The target was a tautomerase family protein from Actinomycetes.

Target sequence: MPLVRLDMVRGRSPDQVRAIADAVQEALVEALGIPARDRFQIVTQHEPEEIIAQDAGLGFDRTPGILIIQIFTQRGRDTADKQRLYRTLTDRLERAGIAGEDLFLSYMENDPDDWSFGFGRAQYVDGELPIPGRPHSASS

Starting minibinder: DRQRRINAVKARANREIMKVRMKLYNKYLAAVDRIEKTKKGKAQDNAIKKAIAKYRADYKKEIGPLRAKEQRELDRVRS

Predicted starting complex, target first:
């Protein structure tokens, strides 16, 4: 299950926000092979001064078009899977109006017992939800 | 004093730059909105890609000189 935060500067319409959020979900489904119903996204639009983003010495400027994505999900994806996800996200988000230079993301891994979907239960531990099966989805 | 003058240069430059940044961003968002309302499929994708390129070029063209101006003013105060 990916939990996703999407942080951006204010000014996008509800339709533009939805297009961005949909592009992220579609990239996760395509690159990670998750069920389409595995969707938890928090979108926050900020005043311009509330997002400070620089280039980490890579030689490109960020604009107010900056989109910061935090992806929390269970470990088990290898480097090639993650690299494919990053490319897939970039391609789909470009179609939703995000310049590649304005996309910053971090992938954060945890374990199945770090999740509670409700009622104070750990549904992956209790067997109420199947633990995501394939740690390596890049082979086919 | 010198630190107060440095802070004043930075504050003025930041306000000027932010105004221009938001002007360009809002113009770009309006262009994306119009494209999404008037084009579909591959034509929409191509038009958005072009709008991104123009936005990035306009950003570099207008913000670069403002950053250079700020640096020259800082150099003068620090020397």
């Amino acid at each position: 299950m990916p939990l996703v935060r999407l942080d951006m500067v204010r000014g996008r319409s509800p339709d533009q926000v939805r297009a961005i959020a949909d592009a992220v979900q579609e990239a996760l489904v395509e690159a990670l092979g998750i069920p389409a119903r595995d969707r938890f996204q928090i979108v926050t639009q900020h005043e311009p001064e509330e997002i400070i983003a620089q280039d980490a010495g890579l030689g490109f400027d960020r604009t107010p078009g900056i989109l910061i994505i935090q992806i929390f999900t269970q470990r088990g994806r290898d480097t090639a899977d993650k690299q494919r996800l990053y490319r897939t996200l970039t391609d789909r988000l470009e179609r939703a109006g995000i310049a590649g230079e304005d996309l910053f993301l971090s992938y954060m891994e945890n374990d199945p017992d770090d999740w509670s979907f409700g009622f104070g239960r750990a549904q992956y531990v209790d067997g109420e939800l199947p633990i995501p099966g394939r740690p390596h989805s890049a082979s086919s | 004093d010198r630190q107060r003058r440095i802070n004043a240069v930075k504050a003025r430059a930041n306000r000027e730059i932010m105004k221009v940044r938001m002007k360009l961003y809002n113009k770009y968002l309006a262009a994306v909105d119009r494209i999404e309302k008037t084009k579909k499929g591959k034509a929409q994708d191509n038009a958005i890609k072009k709008a991104i390129a123009k936005y990035r070029a306009d950003y570099k063209k207008e913000i670069g000189p403002l950053r250079a101006k700020e640096q020259r003013e800082l150099d003068r105060v620090r020397s």

All structures and binding changes here were predicted by computation, and none was confirmed by measurement.

After Y59R, on helix 2, the binder was predicted to bind far more loosely than the starting design. Its Y59 had lain against target T63 and hydrogen bonded to the backbone of target R62. The candidate could not be placed reliably, so I can only infer that a flexible, charged arginine was a poor replacement for a ring that both packed and held a hydroxyl in position.

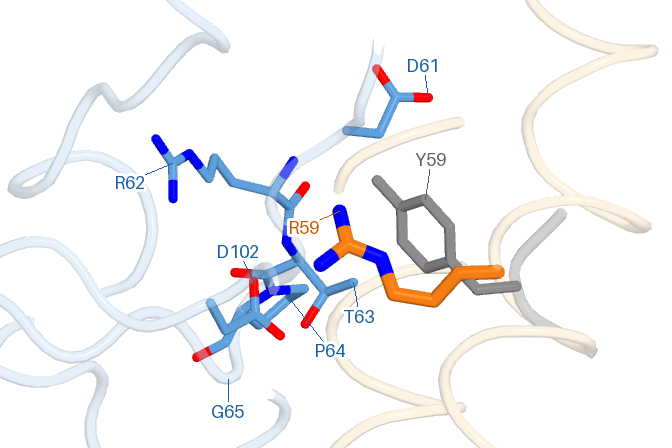
Y59R near target R62, T63 and P64, with the old side chain in gray, the new one in orange and target residues in blue. Dashes in these pictures mark polar contacts in a single prediction; the text goes by what most predictions agree on, which may be fewer bonds.

R56N, also on helix 2, brought a steep decline in predicted affinity from the start. Binder R56 had formed salt bridges with target E101 and D102, hydrogen bonded to the D61 backbone and touched T63. No dependable complex emerged with asparagine, which is neutral and probably too short to reach this acidic patch.

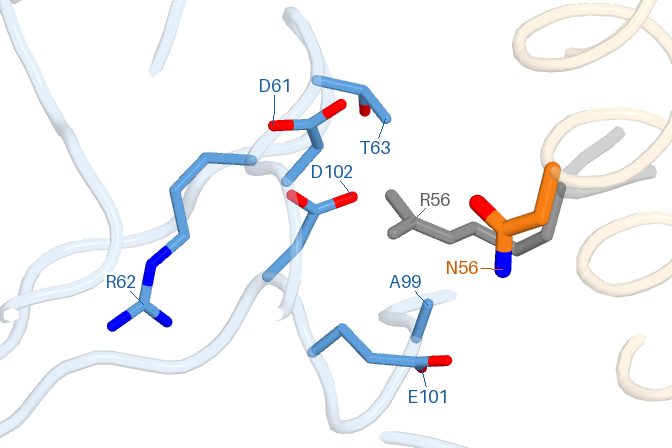
R56N beside target D61, E101 and D102.

The computed effect of R21V+Y25W+Y28N on binding was strongly detrimental. In the starting design, these helix 1 residues had hydrogen bonded to the target backbone at R62, V9 and G97, respectively. All three bonds were put at risk together, and with no trustworthy model of the complex, I could not blame any one substitution.

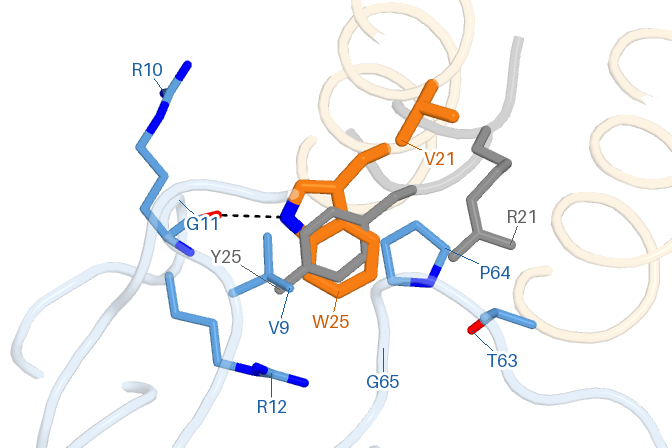
Y25W and R21V with target V9, R12, T63 and P64.

Against the starting design, the L29F candidate lost heavily on predicted affinity. Binder L29, on helix 1, had nestled against target loop residues G11 and R12 while its backbone hydrogen bonded to target Q16. A rigid phenyl ring may have been too bulky so close to the loop, although the new binding geometry was too uncertain to show that.

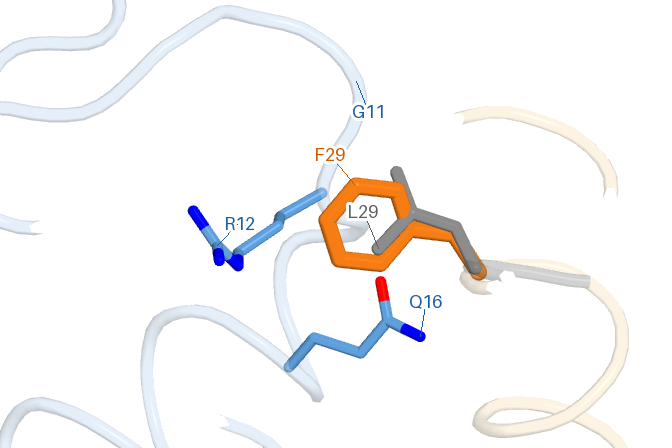
L29F next to target G11, R12 and Q16.

With R21V+Y28L+R56A, the complex was expected to form much less readily than with the starting binder. The new side chains could not reproduce the old hydrogen bonds to target R62, G97 and D61, or the salt bridges to E101 and D102, and no convincing bound arrangement was found. This agreed with the R56N result, but did not isolate R56A.

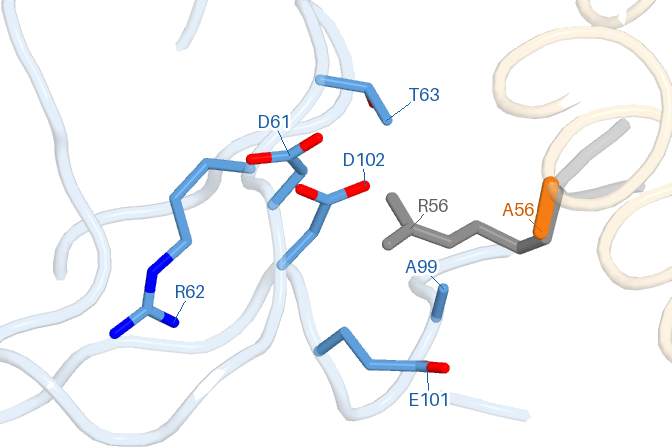
R56A near target D61, E101 and D102.

After R21A alone, the binder was predicted to bind more tightly, and this became the best design so far. Binder R21 had hydrogen bonded to the target R62 backbone and leaned on T63 and P64, whereas alanine kept only the P64 contact. Elsewhere, binder Y25 gained packing against target R12, and binder Y59 against target P64. My reading is that the small side chain let both tyrosines settle closer, which outweighed the lost bond.

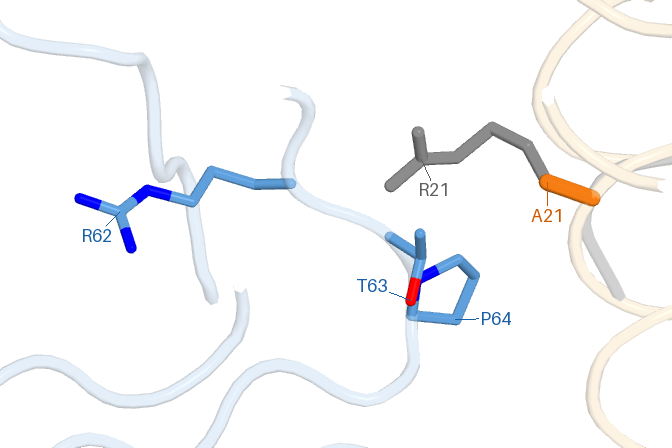
R21A facing target R62, T63 and P64.

Adding Y25R to the R21A design caused a large drop in computed affinity. Binder Y25 had packed among target V9, R12, P64 and G65, with hydrogen bonds to R12 and the V9 backbone. The arginine candidate had no reliable placement. It probably suffered from losing the ring, and perhaps from bringing a positive charge close to target R12.

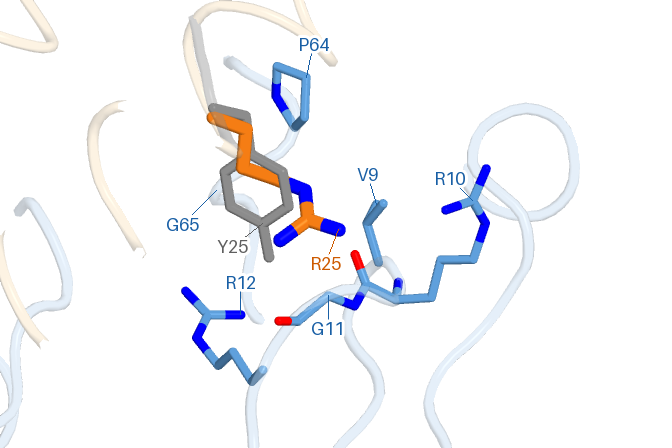
Y25R among target V9, R12, P64 and G65.

The modelled effect of R56K on binding was neutral, so the R21A design stayed in place. Lysine retained the hydrogen bond to the target D61 backbone, the packing with A99 and E101, and the E101 salt bridge, while giving up T63 and D102. Set beside R56N, this suggested that a long, positive side chain mattered more than arginine's full set of contacts.

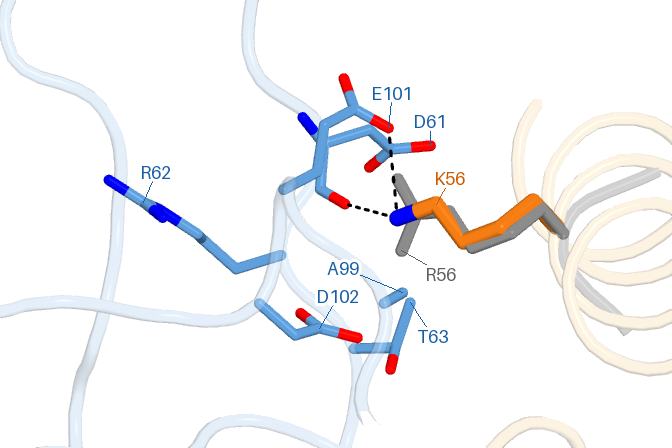
R56K with target D61, A99, E101 and D102.

Against the best design so far, M22L roughly tied on predicted affinity and was not kept. Binder M22, on helix 1, had touched target V9, P48 and P64. Leucine still covered both prolines but no longer reached V9, a contact that was apparently dispensable at this position.

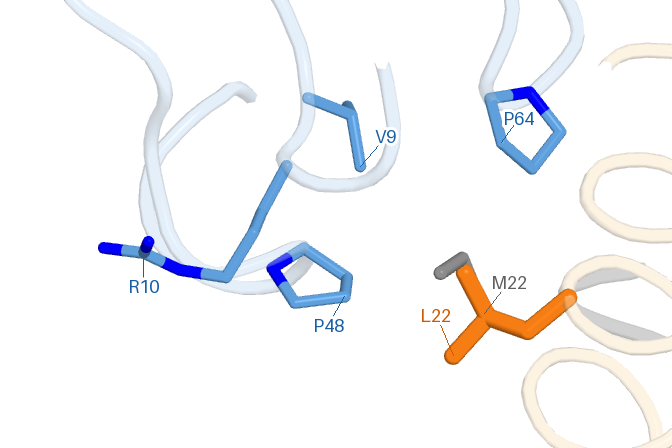
M22L beside target V9, P48 and P64.

With Y25I, the complex was expected to form less readily than with R21A alone. Isoleucine lost the tyrosine's hydrogen bonds and only grazed target R12, G65 and G97, and the binder shifted. Its M22 left target V9, P48 and P64 for G11, while binder N14 met target P48 and binder N26 hydrogen bonded to target Q16. A short, branched side chain seemed unable to anchor the helix as the ring had.

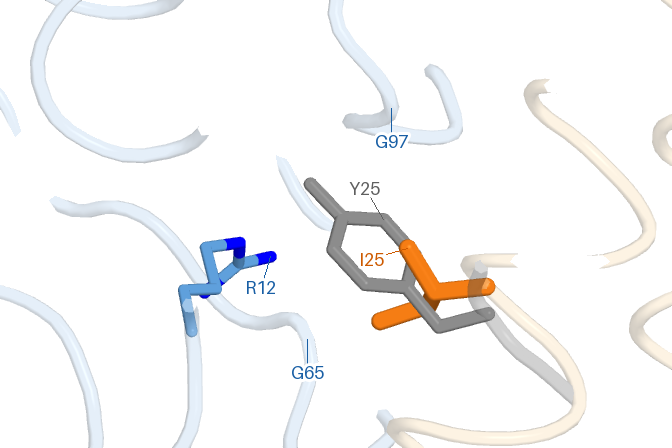
Y25I near target R12, G65 and G97.

After E36H, the binder was predicted to hold the target more tightly. Binder E36, toward the end of helix 1, had only brushed target Q16 and A96. Histidine packed against A96 and hydrogen bonded to the backbone of target R95. Its ring offers a flat packing surface and, unlike a charged glutamate, can donate a hydrogen bond, which plausibly suited the end of this target helix. R21A+E36H became the best design so far.

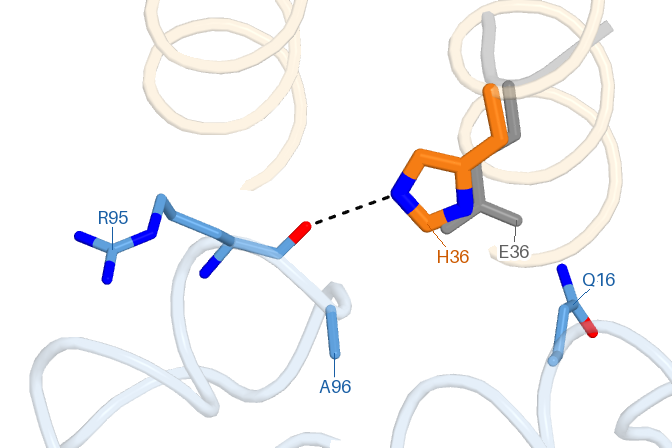
E36H alongside target Q16, R95 and A96.

M22F+L29R+D33A showed a sharp decline in predicted affinity from that design. Locally, little changed: binder F22 kept methionine's partners, and A33, like the aspartate, was hardly in contact. Binder R29 stopped packing against target R12 but gained a hydrogen bond to the G11 backbone. Farther away, binder M18 lost target P48, and binder Y25 lost both its packing and its hydrogen bond with target V9. The larger side chains may have disturbed the seating of helix 1, though their separate effects were unresolved.

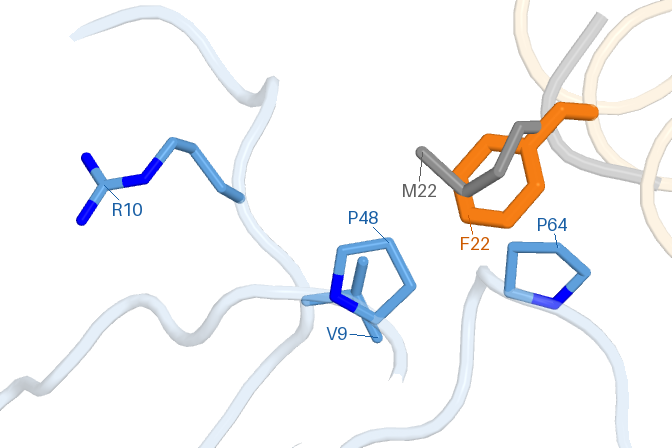
M22F with target V9, P48 and P64.

The computed effect of Y28H+D33N+I48V on binding was favorable, and all three were carried forward with R21A+E36H. Each new residue behaved much like the old one: binder H28 hydrogen bonded to the target G97 backbone, N33 skimmed target Q16, and V48, on helix 2, rested on target R95. Binder V32 and I52 gained packing with target G97 and E94, respectively, while binder Y59 lost a contact with target D61. Smaller side chains may have allowed a closer fit around G97, but no single substitution could be credited.

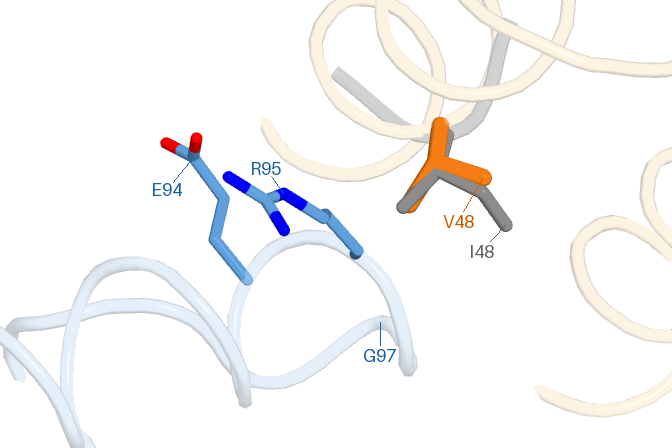
I48V next to target E94, R95 and G97.

Against this new best design, M22I came out about even on predicted affinity, and methionine stayed. Like leucine, isoleucine kept target P48 and P64 and let go of V9. Covering the prolines with a medium-sized hydrophobic group again appeared sufficient.

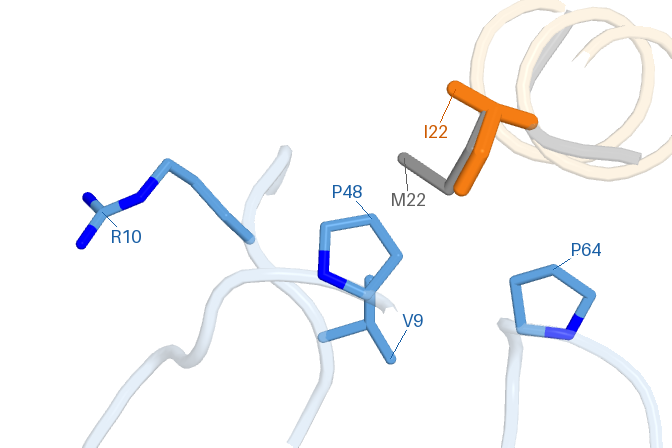
M22I near target V9, P48 and P64.

When R56N was made in the best design so far, the complex was expected to form far less readily. Arginine had engaged target D61, A99, E101 and D102, but asparagine made no lasting contact. The binder also moved, so its Y25 no longer packed against target R12 and its L29 lost the backbone hydrogen bond to target Q16. The gains elsewhere had apparently not removed the need for a long, positive residue here.

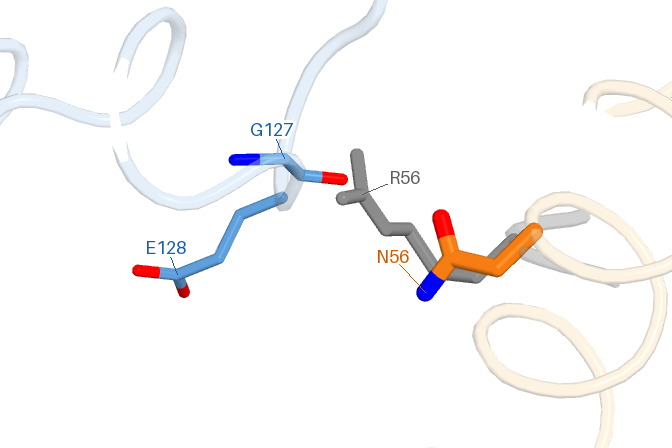
R56N with target G127 and E128.

After Y25F+N33D+V48I, the binder was predicted to bind about as before, and the candidate was not adopted. Binder F25 kept the packing with target V9, R12, P64 and G65 without tyrosine's hydrogen bonds, while D33 stayed peripheral and I48 still met target R95. This suggested that the ring at position 25 mattered more than its hydroxyl. It also hinted that the two reverted positions had contributed little, although opposing effects could have cancelled.

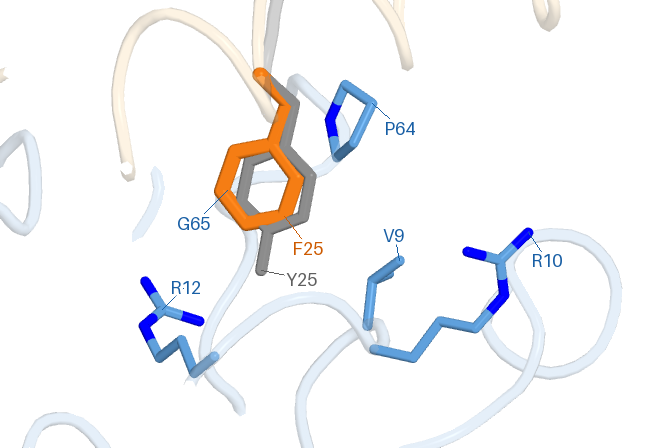
Y25F among target V9, R12, P64 and G65.

The best design overall was R21A+Y28H+D33N+E36H+I48V. It was predicted to bind far better than the start, with a confidently modelled interface.

Final sequence: DRQRRINAVKARANREIMKVAMKLYNKHLAAVNRIHKTKKGKAQDNAVKKAIAKYRADYKKEIGPLRAKEQRELDRVRS

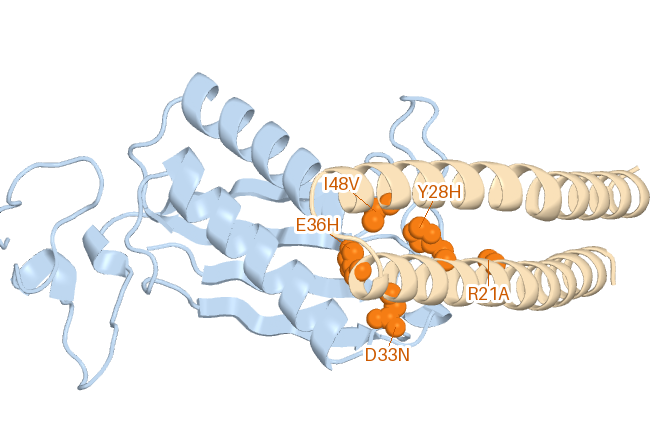
The whole final complex, with the target in pale blue, the binder in pale orange and side chains that differ from the start as orange spheres.

Taken together, the predictions favored a binder that packed closely against the target's loops and hydrogen bonded to their backbone, with binder positions 25, 29, 56 and 59 carrying the interface. Position 25 suited tyrosine, or probably phenylalanine, between target V9, R12 and P64. Position 56 needed arginine or lysine at the acidic patch around target E101. Leucine was preferred at 29, against target G11 and R12, and tyrosine at 59, against target R62 and T63.

Around that core, the predictions favored alanine at binder position 21, histidine at 36, and H28, N33 and V48 as a set, while methionine, leucine and isoleucine all served at 22. They argued against a short, neutral residue at 56, arginine at 25 or 59, isoleucine at 25 and phenylalanine at 29.